A tryptophan side chain, presented by a helix, was the most distinctive feature of the site on SaV-like, a protein from an uncultured Caudovirales phage. The binder designed against it was a 122-residue nanobody (VHH). All structures and binding effects described here came from computation, and none should be taken as an experimental result.

Target sequence: MDFNEYADQLIEEYNLCCKARPKHNAIDIQLLKDSVGKWASHLATQRSWGNDNEIAEACYQLAPRLKELKEQVIFEVLTNGTV

Starting nanobody: QVQLVESGGGSVQPGGSLRLSCVVSGYISSIFDIGWFRQVPGKGLEWVSGIFLSDGDTYYADSVKGRFTISQDNAKNTVYLQMNSLKPEDTAMYYCAARLRGDYFSGRFRYWGKGTQVTVSS

Here is the predicted structure of the unmutated complex.
Amino acid sequence: MDFNEYADQLIEEYNLCCKARPKHNAIDIQLLKDSVGKWASHLATQRSWGNDNEIAEACYQLAPRLKELKEQVIFEVLTNGTV
Amino acid sequence: QVQLVESGGGSVQPGGSLRLSCVVSGYISSIFDIGWFRQVPGKGLEWVSGIFLSDGDTYYADSVKGRFTISQDNAKNTVYLQMNSLKPEDTAMYYCAARLRGDYFSGRFRYWGKGTQVTVSS
């Protein structure tokens, strides 16, 4: 598997989630964006300074957290609209 | 508009310990994380460890896990690298670097210190 191509996809998806503007949620969406952000930065670090195994592991750490963020953003948009 | 100053380097025998300091000043609120990097002359930079300033979570390269500990003292705006069980291959110039919140998905550390030398030899 080309983990650099996968990493490109994950970072793009994270960026889109960060640009999304759900109308309102308690504290959850921003806190989740910030929490997932450290995994995105870890992946970015390994792409710049790590090796293929470290990139793969960083992808594995980020992917499930990003999936959770995406699901929350979609849920908020479908139930509360956008701002 | 962020400045980083490293200190604490020196010479030590194998198995010894050193604690590096990275004093951070300027627009500290713009910083997402601080990383430690090292460089042996004639070789590329190697990422060593990092810390997220918002929650204190840490991460480490495999080559230093269990031996190095990164930490912060917010009252002093200082990040530390405690280096234990030092080996000759840890000999390098050590730099701290800051990544801004706008850059955290790019891998770019925008601000760098000038470095502090660590030498591990018999």

Residues were numbered sequentially along each chain, not by an antibody scheme. In the starting model, the nanobody's framework residues F37, L45, W47 and W112 gathered around that tryptophan, the target's W49. CDR2 held the target's K38 with the ring of F52 and salt bridges from D55 and D57. From CDR3, R99 hydrogen-bonded to the target's S41 and T45, and Y104 to its Y14. Every swap below was made in the nanobody.

Trial 1 made the swaps F32→V/D57→G/F109→L, and predicted affinity was lower. F32 in CDR1 had rested against the target's G37, K38 and S41, D57 had paired with K38, and F109 in CDR3 had grazed T45 and W49. The variant could not be placed reliably, so its contacts were unknown. Removing both a ring and a negative charge near the target's K38 may have been the cost.

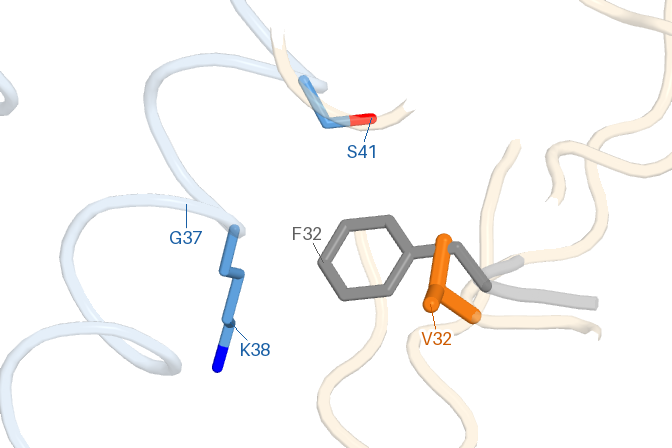
F32→V beside the target's G37, K38 and S41, with the old side chain gray, the new one orange and target residues blue. Here and below, any dashes link polar atoms that lie close in one sampled model; the description keeps to bonds found in a majority of the models.

With F32→D/Y104→W/G107→Y in trial 2, the modelled interaction got much weaker, and no dependable arrangement emerged. Aspartate lacked the broad nonpolar face of F32, and tryptophan lacked the hydroxyl of Y104, which had hydrogen-bonded to the target's Y14. G107 in CDR3 had lain just beside the target's A44, T45, S48 and W49, where a ring might not fit. Any of these could have been responsible.

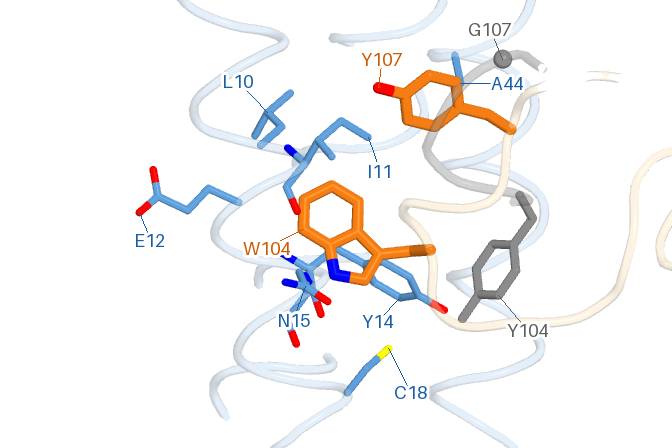
Y104→W and G107→Y laid onto the earlier design's pose, with the target's L10, I11, E12, Y14, N15, C18 and A44.

Trial 3, F32→L/D33→E/F52→V, was predicted to diminish binding sharply. D33 in CDR1 had made no lasting contact, whereas both phenylalanines had lain against the target's K38. The new binding geometry was uncertain, but smaller aliphatic groups plausibly covered the lysine's hydrocarbon stem less well than flat rings.

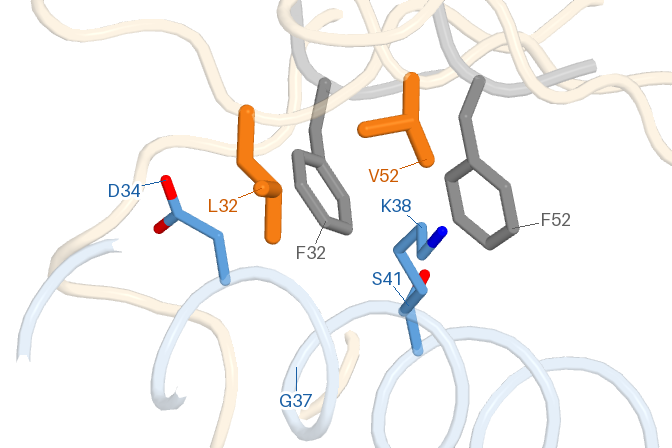
F32→L and F52→V near the target's D34, G37, K38 and S41.

In trial 4, F52→L/G107→D was predicted to destabilize the complex greatly. The model did not settle on a position for the nanobody. Leucine replaced the ring against the target's K38, while aspartate added bulk and charge near its A44 and T45, and the two effects could not be separated.

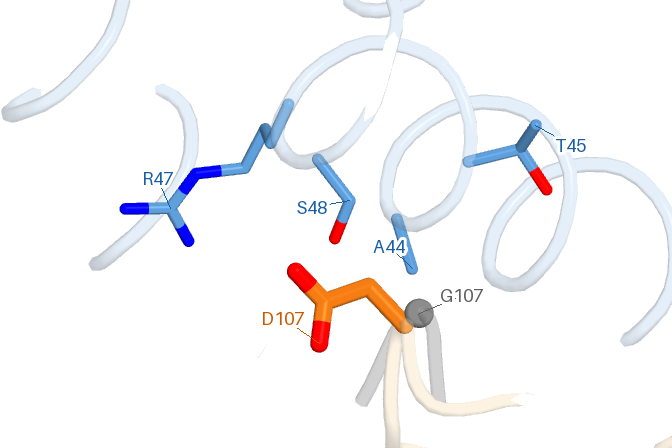
G107→D laid onto the earlier design's pose, beside the target's A44, T45, R47 and S48.

Trial 5 combined F52→D/R99→T/Y104→W and gave far lower predicted affinity. The original residues had engaged the target's K38, S41 and T45, and Y14 and G37, respectively. With no trustworthy structure for the variant, the explanation was tentative: threonine was probably too short to reach R99's partners, and an extra negative charge near the target's K38 may not have replaced a nonpolar contact.

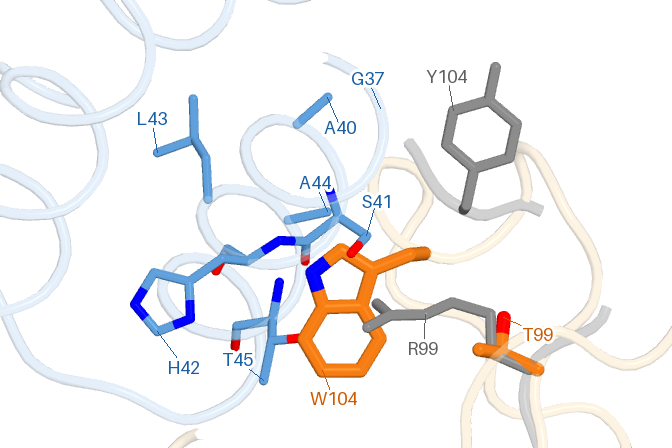
Y104→W and R99→T laid onto the earlier design's pose, with the target's G37 and A40 through T45.

The lone swap F52→Y in trial 6 left predicted affinity about the same. Tyrosine kept the contact with the target's K38 and added a hydrogen bond to that residue's backbone. The gain may have been offset by the cost of taking a hydroxyl out of water. The swap was not kept, and the starting sequence remained the best design so far.

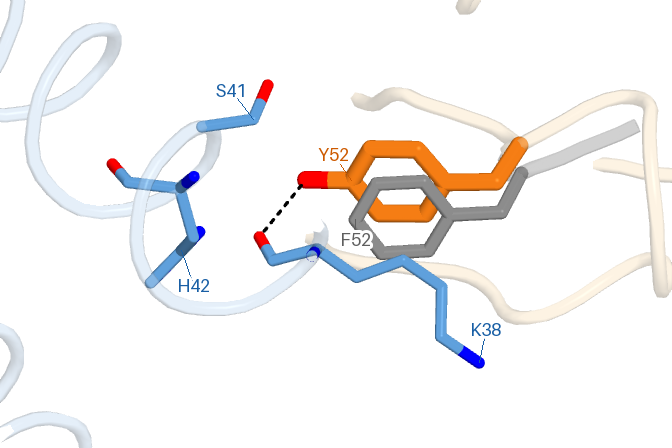
F52→Y next to the target's K38, S41 and H42.

Under F52→Y/R99→L, trial 7, the modelled interaction got weaker. The variant's contacts could not be established. Because F52→Y alone had been neutral, R99→L was the likely cause: a leucine side chain could not donate hydrogen bonds to the target's T45 or to the backbone of its S41, as arginine had.

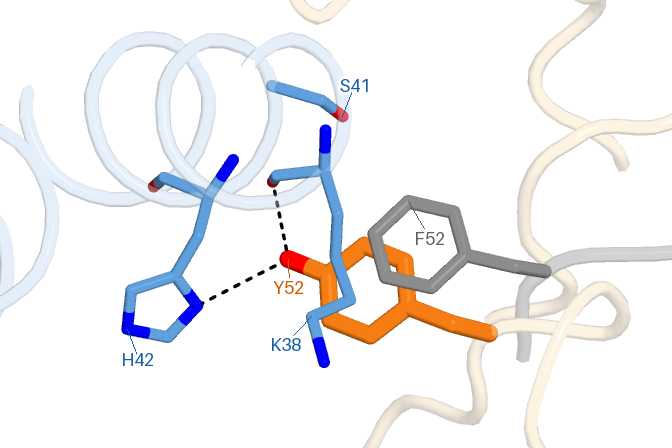
F52→Y with the target's K38, S41 and H42.

Trial 8 introduced D55→E/F109→I, which was predicted to diminish binding severely. D55 had formed a salt bridge with the target's K38, and F109 had only brushed T45 and W49. Both swaps preserved the general chemistry, and no credible docked structure was obtained, so the contacts did not explain a loss this large.

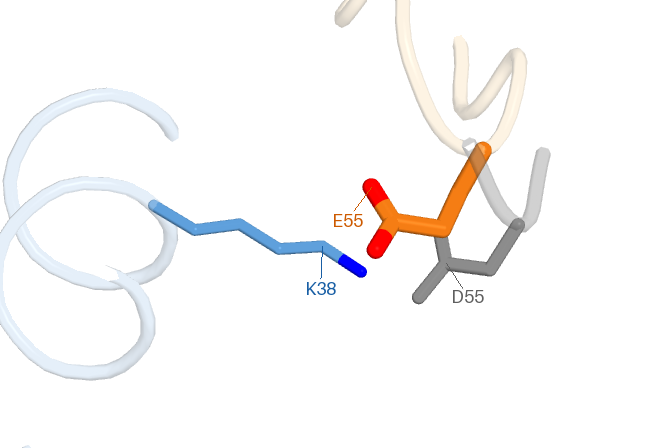
D55→E beside the target's K38.

F105→L, alone in trial 9, was predicted to boost binding greatly. In CDR3, the phenylalanine had only skimmed the target's I11, N15, A40 and A44, but leucine nestled against Y14 and A40. Its smaller, branched side chain seemed to fit this hydrophobic patch better than a rigid ring.

Other contacts shifted as well. The nanobody's F52 reached the target's S41, its Y59 reached W39, and its R99 exchanged a nonpolar contact with S41 for a further hydrogen bond to it. This variant became the best design so far.

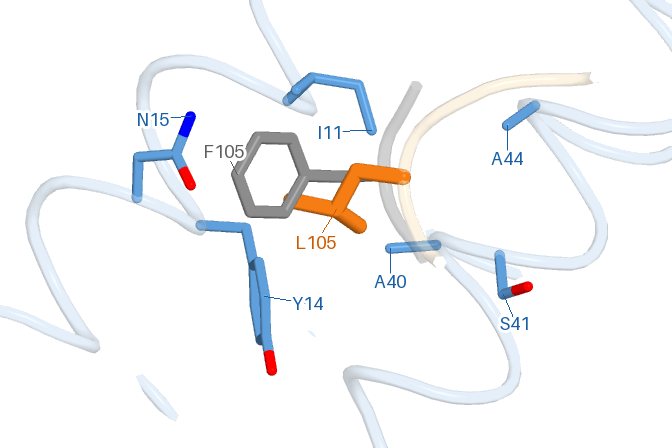
F105→L among the target's I11, Y14, N15, A40, S41 and A44.

Trial 10 added F32→Y/G56→S/S106→T, and the modelled interaction got stronger. F32 had by then rested on the target's S41, whereas Y32 made only glancing contact with G37, K38 and S41. Position 56 in CDR2 stayed clear of the target, and position 106 in CDR3 still just grazed its A44. These contacts did not account for the gain, and no single swap could be credited. All three were carried forward.

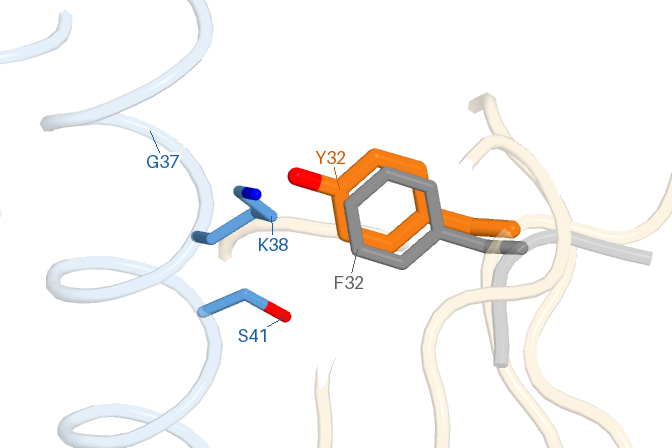
F32→Y near the target's G37, K38 and S41.

After L105→V/F109→K in trial 11, predicted affinity was far lower, and the nanobody's placement became unreliable. Valine may have been too short to reach the target's Y14 and A40 as leucine did. Lysine also put a charge where F109 had lightly met the target's T45 and W49, a largely nonpolar setting. Neither swap was kept.

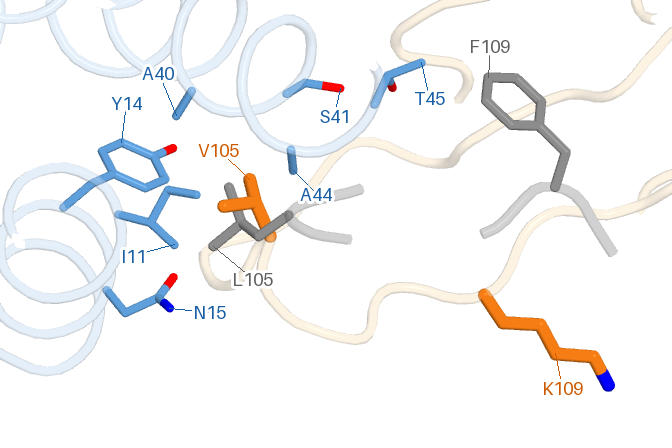
L105→V and F109→K with the target's I11, Y14, N15, A40, S41, A44 and T45.

Trial 12, Y59→K/R99→K, was predicted to stabilize the complex. K59 in CDR2 lay against the target's W39 and H42, as the tyrosine had, and K99 retained arginine's hydrogen bonds to S41 and T45. Lysine suited both roles, having a hydrocarbon stem to lay along rings and an amino tip to donate to oxygen atoms.

The differences appeared elsewhere. Y32 gained a hydrogen bond to the backbone of the target's K38, D55 pressed closer to that lysine, and F109 settled on T45, although F52 lost touch with S41. The benefit may therefore have come from a subtle reseating of the nanobody. Both swaps joined the best design so far.

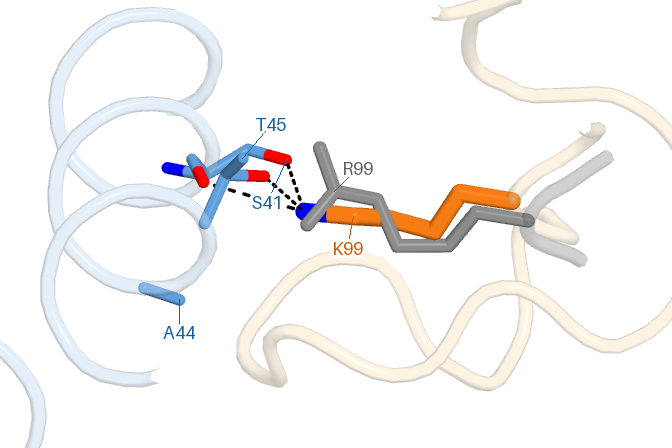
R99→K beside the target's S41, A44 and T45.

In trial 13, D57→N/G107→E made the modelled interaction much weaker. Asparagine removed the charge behind D57's salt bridge to the target's K38. The backbone of G107 was by now hydrogen-bonded to the target's W49, a close approach that a glutamate side chain might have obstructed. The variant's structure was too uncertain to tell which mattered.

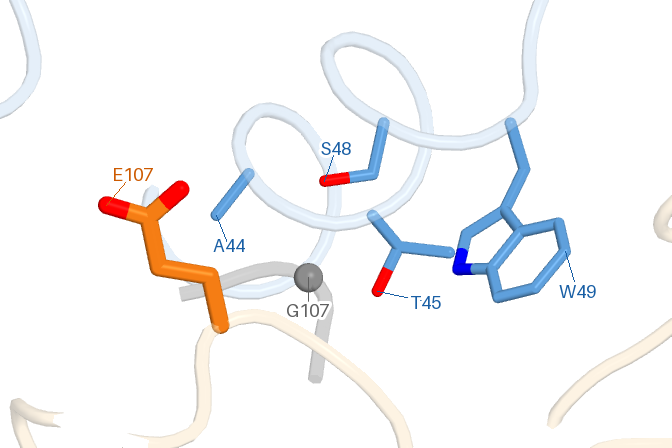
G107→E laid onto the earlier design's pose, near the target's A44, T45, S48 and W49.

Y32→W/G107→I in trial 14 was predicted to destabilize the complex severely, and it yielded no convincing arrangement. Tryptophan was bulkier than Y32, which had lain on the target's S41 and bonded to the backbone of K38, and it had no hydroxyl. Isoleucine may have crowded the spot where G107 met the target's W49.

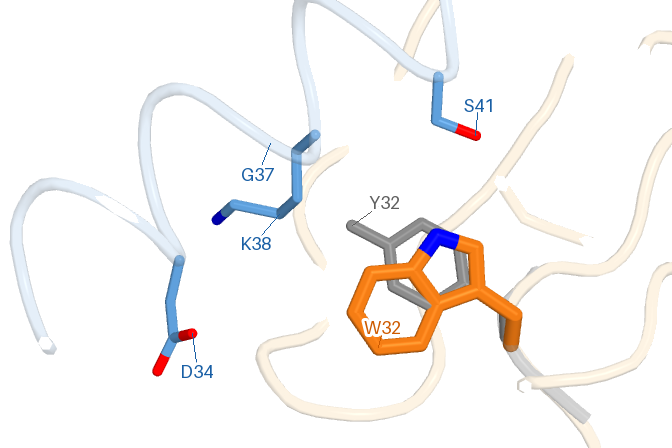
Y32→W laid onto the earlier design's pose, with the target's D34, G37, K38 and S41.

Predicted affinity was far lower with F52→M/K99→V/G107→I, trial 15. Methionine replaced the ring on the target's K38, valine offered no side-chain donor for its S41 and T45, and isoleucine again added bulk near its W49. Each was a plausible liability, though the new contacts could not be determined.

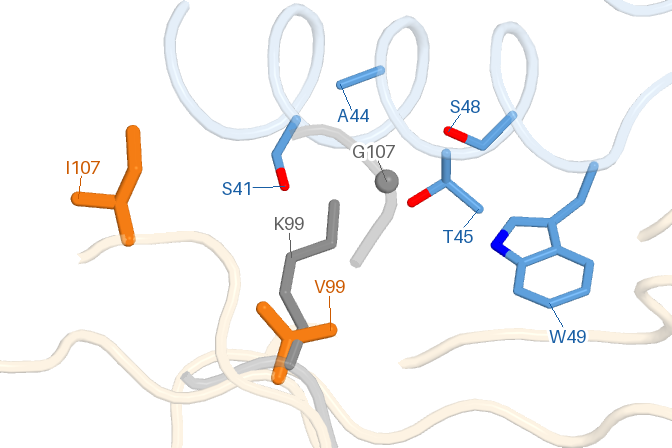
G107→I and K99→V laid onto the earlier design's pose, with the target's S41, A44, T45, S48 and W49.

Trial 16 made F52→D/K99→R/G107→W, which was predicted to diminish binding heavily. No well-defined complex resulted. Arginine at 99 had served the target's S41 and T45 in earlier designs, so suspicion fell mainly on the lost ring beside its K38 and the large new one beside its W49.

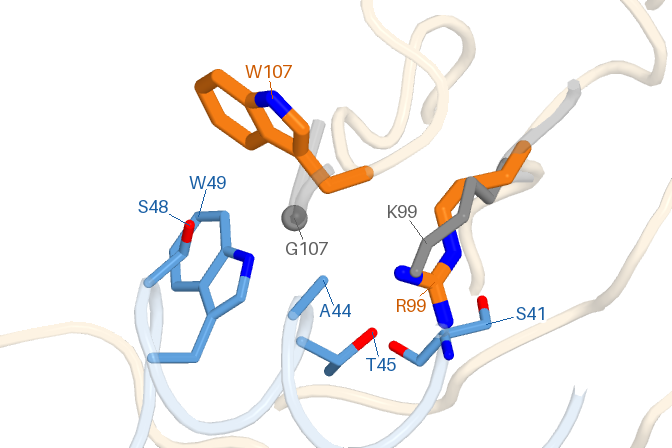
G107→W and K99→R laid onto the earlier design's pose, with the target's S41, A44, T45, S48 and W49.

The best design overall was that of trial 12, carrying F32→Y/G56→S/Y59→K/R99→K/F105→L/S106→T. Its predicted affinity was far higher than that of the start, and its interface was modelled with confidence.

Final nanobody: QVQLVESGGGSVQPGGSLRLSCVVSGYISSIYDIGWFRQVPGKGLEWVSGIFLSDSDTKYADSVKGRFTISQDNAKNTVYLQMNSLKPEDTAMYYCAAKLRGDYLTGRFRYWGKGTQVTVSS

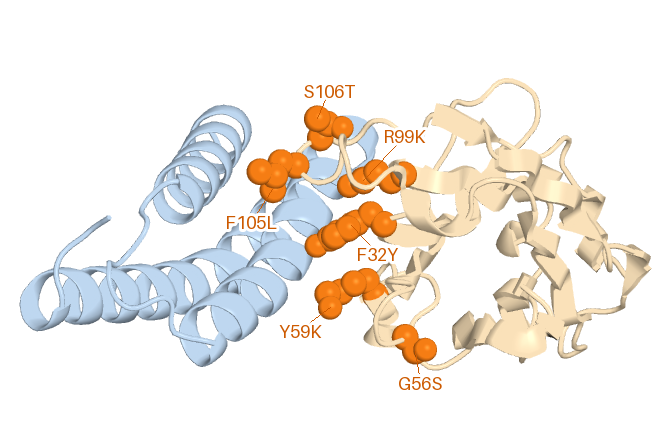
The whole final complex, with the target pale blue, the nanobody pale orange and side chains that differ from the start as orange spheres.

For this target, the predictions favored a binder that filled the patch at its Y14, N15 and A40 with a medium-sized hydrophobic side chain. Leucine at nanobody position 105, next to Y104, was the only gain traced to a single swap. Around the target's K38, they favored phenylalanine or tyrosine at 32 and 52, with aspartates at 55 and 57. The target's S41 and T45 were best served by a long, positively charged donor at 99, and its W39 and H42 accepted tyrosine or lysine at 59. The target's W49 sat against the nanobody's F37, L45 and W112, which were never varied, and the backbone of G107, with W47 and F109 on the neighboring T45.

The predictions argued against adding a side chain at 107, removing the ring at 52 or 109, putting a short or nonpolar residue at 99, and altering D55 or D57. Those changes were always tested alongside others, so they were patterns to heed, and the cost of each alone remained uncertain.